The starting design is a 125-residue nanobody directed at an alpha-ketoglutarate-dependent dioxygenase AlkB-like domain-containing protein from Triparma. All structures and binding effects here are computed, not measured.

Target: MMKNMNDPTSNLSQPIPGLFLIADFLTPDEESALIQNLLTESSPPFKLSNFNGPNFSKRWGVHCNLRDRRVNSPQHPLPSYLIELIEPKLSTLNNPKLQNWKMNEANAISYSKSQNHHLEDHVDDRFLSKEVICNLSLLGDCRMTFTRVKDSTKGLDKGKKGDEVKVLLKRRTLQVLTGEARYNYTHGIRNEDILGDERISITMRESPLTDNKK

Starting nanobody, numbered sequentially: QVQLVESGGGSVQAGGSLRLSCAASGYTSSIYVMGWFRQAPGKEREGVAALFVRSGTTYYADSVKGRFTVSLDNAKNTVYLQMNSLKPEDTALYYCAAIVVVRTGGGEELSGPYWGQGTQVTVSA

Structure prediction before any mutation:
Amino acid sequence: MMKNMNDPTSNLSQPIPGLFLIADFLTPDEESALIQNLLTESSPPFKLSNFNGPNFSKRWGVHCNLRDRRVNSPQHPLPSYLIELIEPKLSTLNNPKLQNWKMNEANAISYSKSQNHHLEDHVDDRFLSKEVICNLSLLGDCRMTFTRVKDSTKGLDKGKKGDEVKVLLKRRTLQVLTGEARYNYTHGIRNEDILGDERISITMRESPLTDNKK
Amino acid sequence: QVQLVESGGGSVQAGGSLRLSCAASGYTSSIYVMGWFRQAPGKEREGVAALFVRSGTTYYADSVKGRFTVSLDNAKNTVYLQMNSLKPEDTALYYCAAIVVVRTGGGEELSGPYWGQGTQVTVSA
Repeated sequence: MMKNMNDPTSNLSQPIPGLFLIADFLTPDEESALIQNLLTESSPPFKLSNFNGPNFSKRWGVHCNLRDRRVNSPQHPLPSYLIELIEPKLSTLNNPKLQNWKMNEANAISYSKSQNHHLEDHVDDRFLSKEVICNLSLLGDCRMTFTRVKDSTKGLDKGKKGDEVKVLLKRRTLQVLTGEARYNYTHGIRNEDILGDERISITMRESPLTDNKK
Repeated sequence: QVQLVESGGGSVQAGGSLRLSCAASGYTSSIYVMGWFRQAPGKEREGVAALFVRSGTTYYADSVKGRFTVSLDNAKNTVYLQMNSLKPEDTALYYCAAIVVVRTGGGEELSGPYWGQGTQVTVSA
């Protein structure tokens, strides 16, 4: 069971096991500084991506190649401004699943509602990312759509969709995906669910390190 | 190539107003976001306001919210910062910045930030 540091679990009503929301995880000043660093950093640049939808994105840390199912050494190391902000805050959470979790990959996504940006419904690959996935919402709010599916690697009902649950992600909220939320629901963001017109998110993962190039 | 030309700085008494302008040129596609930063003596540079050009969405630091307004004149490719109810703590060198969209062989990407030279704002008590 994850133990929150007296943060409210969020104003959101959400019946999704394994999903945790830590509202006001960042202060307004911390959010502003992080946004400034993300936008002023030019290496790596934000690039238009059509993987999981159109949006501008950039990545740091180990590279997960879904086609080859490999995790490669980083071209761009995780930025110190992200690690130095996030690691101390996570270390104050008394949660067993986070105690040995260490991000080695992160990506930032900039969504613009007016440019028809979105995030396709998906489940993150089990091979290329361990269970715990953390996501920060910056700048604007969104609603993330969760849809229950069977384990995508098993069963005859793989394509059968359950009811959709929309979860409000307010700015400065940390979202932690574990358990059923991580593996038994797809998640995505439809264009109409980009509530602030502009949103930036940072997803942080622990990918298995495979150094095949010693 | 990308050029940002700032104007409108100066000295005013507390409670007064100033309007900063930043004209952008030399970009090949479009502007993604334009913004204003400031740096007071002995302090780190801080973001003041930003405008995402395609959506019109604006962002403000808490210290200026309600007093400052950023706007864009698309015909002139000029962003403005209207500063009202100025306080001595608003005294700083104000910079314009822009991030532009460029097309590469692999698609679109964001390029920048590109910076202006800064314009001084001084607010006397």

CDR3 runs alongside target residues 46 to 48. Its E108 and L110 form backbone hydrogen bonds with target L48 and F46, and L110 also rests against target F56, as does Y32 of CDR1. In CDR2, F52, R54, S55, T57 and Y59 cover a patch formed by target Q115, L139 and E198. Framework F37 and G47, with I99 and P113 of CDR3, meet the target helix bearing Q36, L39 and T40. This design is the first baseline, and each mutant is compared with the baseline of the moment.

## E109I, L110I and G112T

According to the prediction, these CDR3 mutations make the binder better at holding the target. E109 lay against target K47, whereas I109 touches L48 and F56 and takes over E108's backbone bond to L48. I110 gives up leucine's contacts with F46 and F56 for P45 and K47, and T112 has no lasting contact. Binder E108 gains a salt bridge to K47, while Y32 leaves F56 and I99 leaves L39. The loop appears to shift along the target, and no single mutation can be credited. All three enter the baseline.

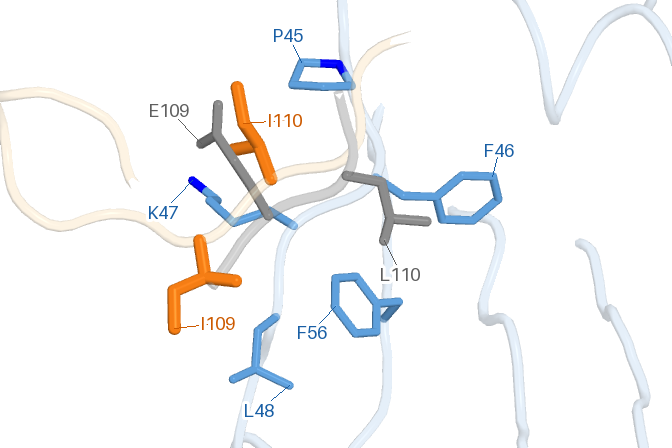
E109I and L110I beside target F46, K47, L48 and F56, with old side chains gray, new ones orange and target residues blue. Each close-up shows one of several predicted models, with close polar atoms joined by dashes; the description keeps to bonds found in a majority of the models.

## S111G

Following S111G in CDR3, the modelled complex is less stable. Glycine keeps the backbone bond to target F46, but lacks the hydroxyl that also reached F46's backbone. That loss, or glycine's flexibility, may loosen the loop. S111 stays.

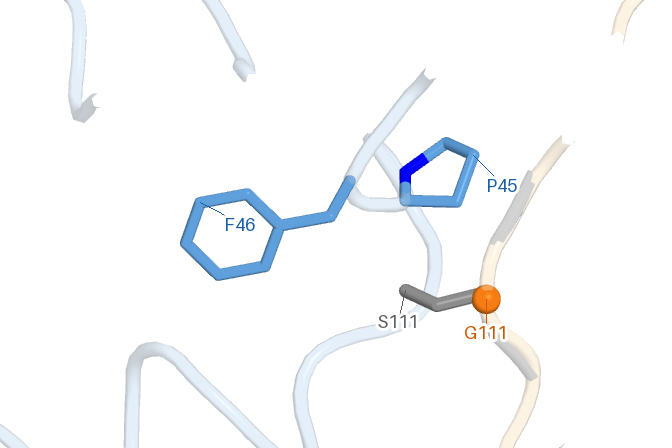
S111G beside target P45 and F46.

## R54G and T57D

Predicted binding after R54G and T57D in CDR2 is much weaker, with no reliable placement of the binder. R54 lay against target Q115, and T57 against E198. Glycine removes a contacting side chain and aspartate brings negative charge toward an acidic patch, so either could be responsible. Neither is kept.

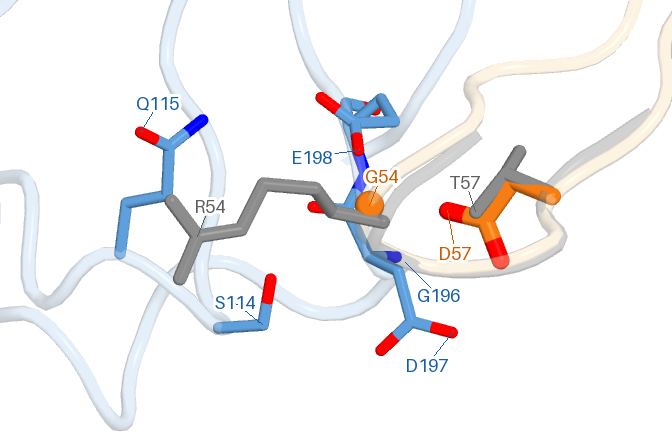
R54G and T57D overlaid on the baseline pose, near target Q115, D197 and E198.

## Y32K

Y32K in CDR1 is predicted to make the binder far worse at holding the target, leaving its position uncertain. The tyrosine was hydrogen-bonded to target S110, and a flexible, charged lysine may fit poorly where that ring sat. The baseline stands.

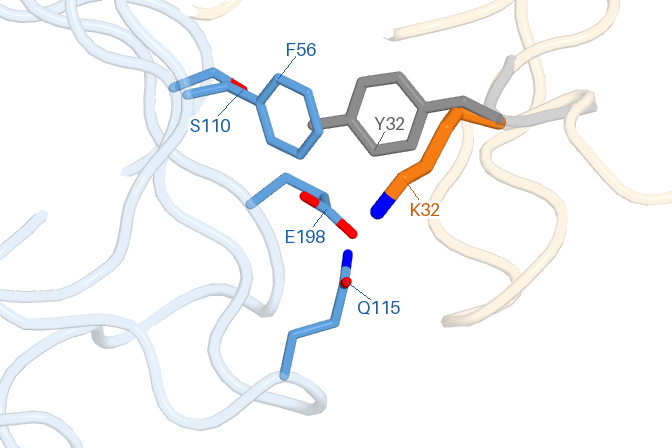
Y32K overlaid on the baseline pose, near target F56 and S110.

## S55K, T57H and I99V

With S55K, T57H and I99V, the computed complex is much less stable and has no dependable arrangement. S55 hydrogen-bonded to target E198, T57 leaned on that residue, and I99 only grazed L39 and T40. Lysine might seem suited to an acidic patch, but the larger CDR2 side chains may crowd it. The effects cannot be separated, and all three are dropped.

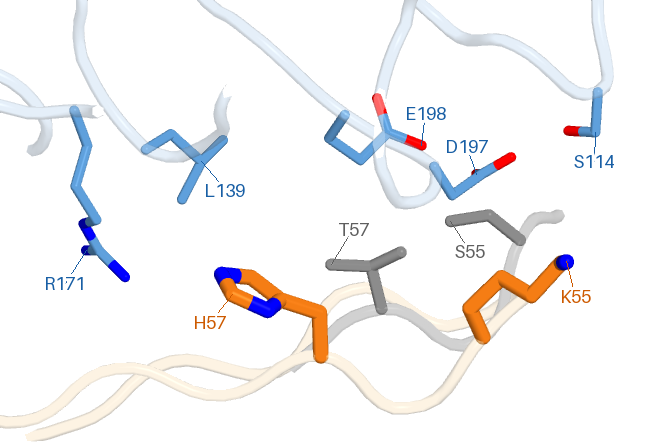
S55K and T57H near target L139, D197 and E198.

## F52H

Expected binding after F52H in CDR2 is much weaker, and no convincing pose emerges. F52 lay against target L139 and E198. Histidine is smaller and more polar, so it probably covers the leucine less well. F52 stays.

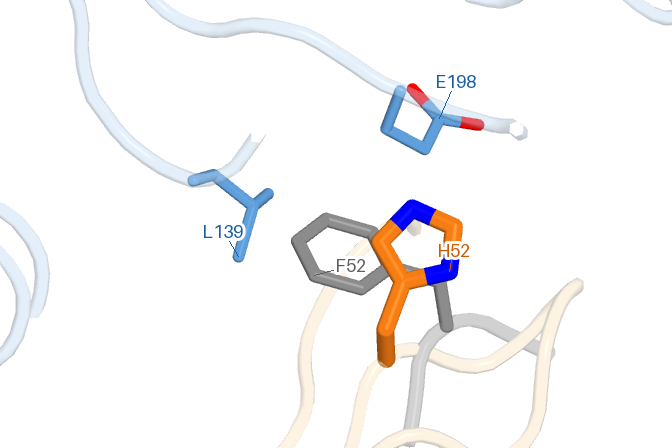
F52H beside target L139 and E198.

## I110L

According to the prediction, I110L makes the binder better at holding the target. The restored leucine leaves target P45 and K47, nestles against F46 and F56, and regains its backbone bond to F46. Binder Y32 returns to F56, I99 to L39 and E108 to the L48 backbone, at the cost of the K47 salt bridge and Y32's bond to target S110.

Isoleucine branches closer to the backbone and may fit this aromatic patch less well. The first mutant's gain therefore probably came from E109I, G112T or both. L110 joins the baseline.

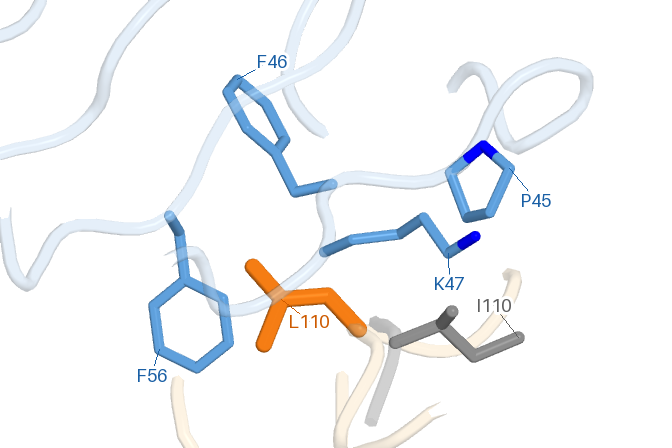
I110L beside target P45, F46, K47 and F56.

## Y32H, S55K and L110F

Following Y32H, S55K and L110F, the predicted complex is far less stable, with no trustworthy pose. Binder Y32 and L110 both touched target F56, and S55 bonded to E198. Phenylalanine may be too bulky at 110, but any of the three could contribute. None is retained.

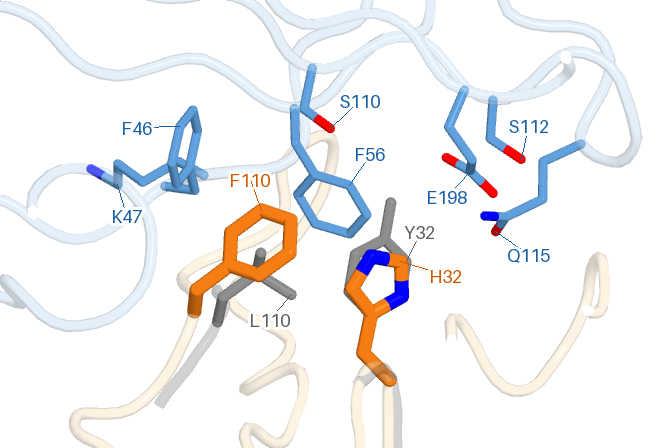
L110F and Y32H overlaid on the baseline pose, near target F46 and F56.

## T112R

Modelled binding after T112R in CDR3 is stronger. Threonine rested on target S42, while arginine only brushes it, so the contacts do not explain the gain. R112 is carried forward.

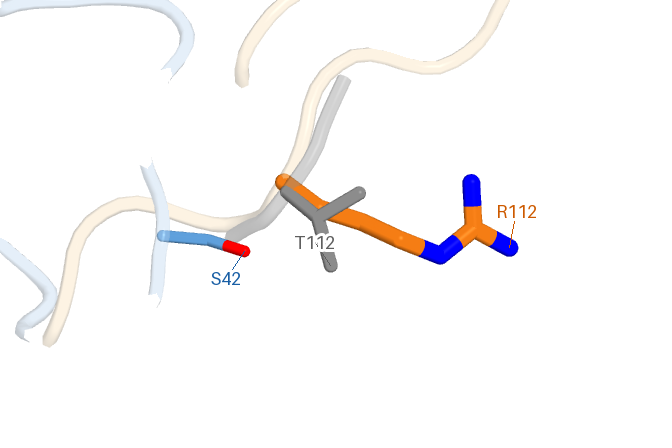
T112R beside target S42.

## F52D, I99L and I109F

Together, F52D, I99L and I109F are predicted to leave the binder far worse at holding the target, and without a clear placement. F52 covered target L139 and E198, I99 touched L39, and I109 lay against P45 and K47. Replacing a hydrophobic ring with an acid beside E198 is a plausible cause, though it is not isolated. The baseline is unchanged.

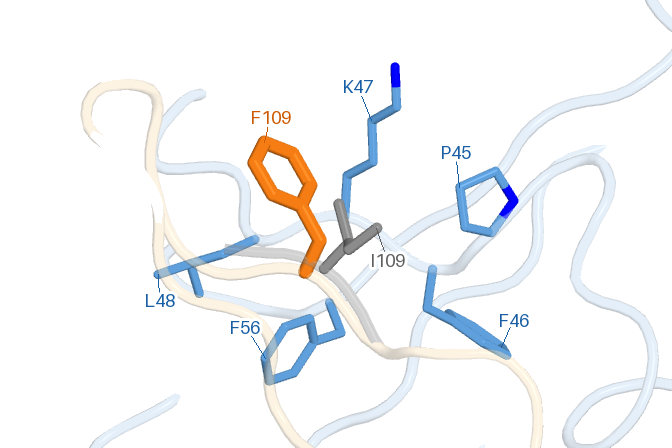
I109F overlaid on the baseline pose, near target P45 and K47.

## R54S, T57S and R112S

After R54S, T57S and R112S, the computed complex is much less stable. S54 still touches target Q115 but loses arginine's hydrogen bond to it. S57 trades contact with E198 for a hydrogen bond to D197, and S112 has no persistent partner. Although binder Y32 regains its bond to target S110, the new polar contacts apparently cannot make up for the shorter side chains. The mutant is set aside.

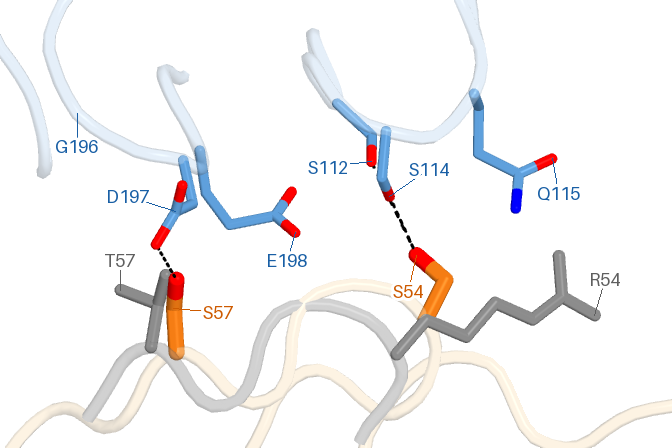
R54S and T57S near target Q115, D197 and E198.

## L110S

Predicted binding after L110S is much weaker, and the binder has no well-defined position. Serine is small and polar, and presumably cannot replace leucine's hydrophobic contact with target F46 and F56. L110 stays.

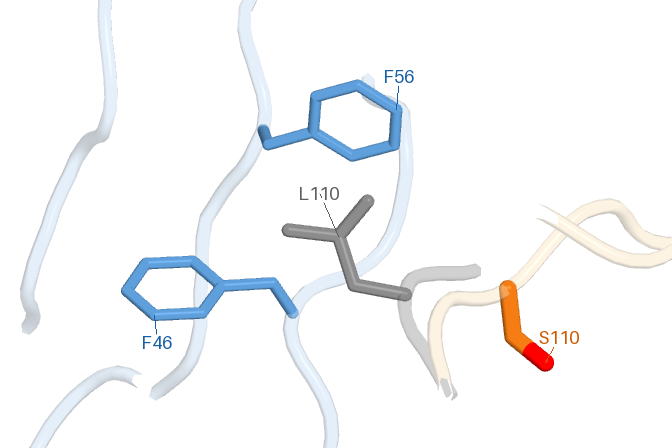
L110S overlaid on the baseline pose, beside target F46 and F56.

## L110Y

According to the prediction, L110Y makes the binder far worse at holding the target. Like isoleucine, tyrosine sits against target P45 and K47 instead of F46 and F56, and the backbone bond from 110 to F46 is lost. Binder I109 takes over the bond to L48 and E108 pairs with K47, while Y32 and I99 lose F56 and L39. The site seems to require leucine's shape, so the baseline keeps it.

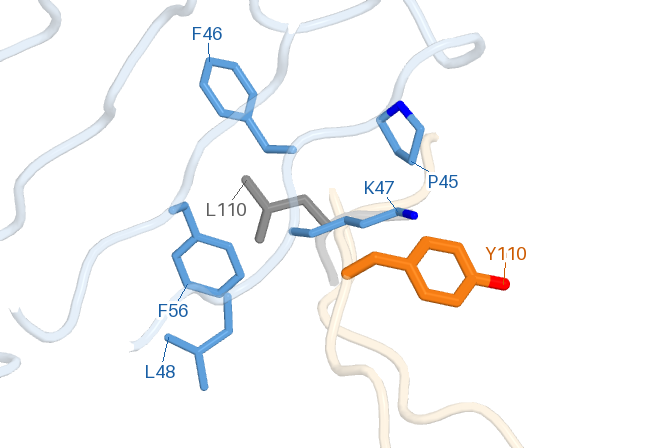
L110Y near target P45, F46, K47 and F56, with the baseline binder overlaid on the mutant's pose.

## Y32K and F52R

Following Y32K and F52R, the modelled complex is much less stable and cannot be reliably arranged. Y32 lay on target F56, and F52 on L139 and E198. Both rings give way to charged chains, which probably suit the hydrophobic F56 and L139 poorly. Y32K was already damaging alone, so F52R's share is unknown. Both are discarded.

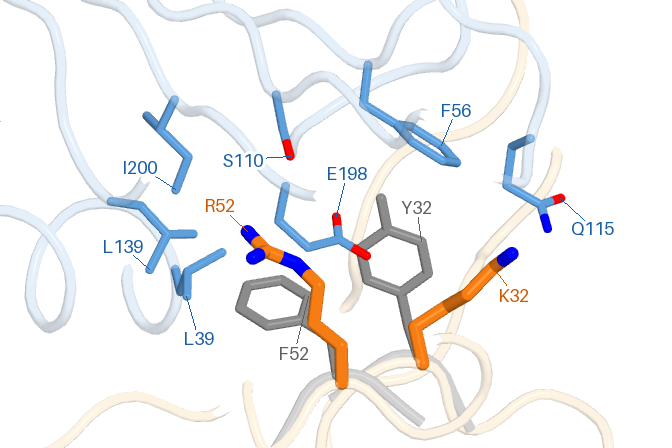
F52R and Y32K overlaid on the baseline pose, near target F56, L139 and E198.

## Y32H and Y59I

Expected binding after Y32H and Y59I is stronger. H32 leaves target F56 and only skims target S112 and Q115. In CDR2, Y59 touched target S32, I35 and L139, whereas I59 keeps just L139. Framework D62 now meets target D29 and forms a hydrogen bond involving the backbone, despite their like charges. The smaller side chains may let the binder settle differently, but neither mutation is tested alone. Both are kept.

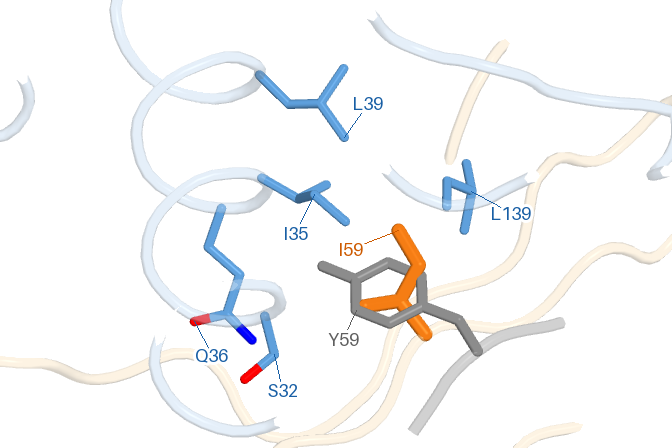
Y59I near target S32, I35 and L139.

## What the predictions favor

This last mutant is the best overall, with a confidently modelled interface and far better predicted binding than the start. It carries Y32H, Y59I, E109I and G112R.

Final nanobody: QVQLVESGGGSVQAGGSLRLSCAASGYTSSIHVMGWFRQAPGKEREGVAALFVRSGTTIYADSVKGRFTVSLDNAKNTVYLQMNSLKPEDTALYYCAAIVVVRTGGGEILSRPYWGQGTQVTVSA

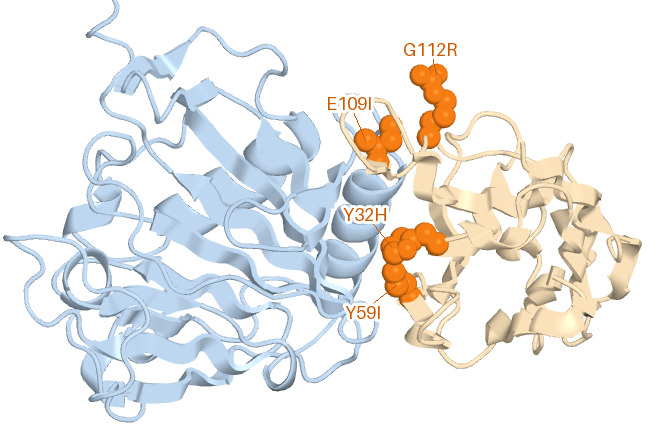
The final complex, with the target pale blue, the binder pale orange and side chains that differ from the start as orange spheres.

The predictions favor a CDR3 whose backbone pairs with target F46 and L48, with leucine at binder position 110 against F46 and F56. Isoleucine, serine and tyrosine each do worse there. Serine is preferred to glycine at 111, and arginine to threonine at 112. Binder I109 against target P45 and K47, and I99 against L39, provide further hydrophobic contact, though their individual value is untested.

In CDR2, the favored arrangement covers target L139 with hydrophobic F52 and I59, keeps the small, polar S55 and T57 beside E198, and retains R54 by Q115. Binder position 32 accommodates tyrosine, or histidine in combination with I59. The changes to avoid are lysine at 32, polar or charged replacements for F52 and, more tentatively because they come only in combinations, long or charged side chains at 55 and 57.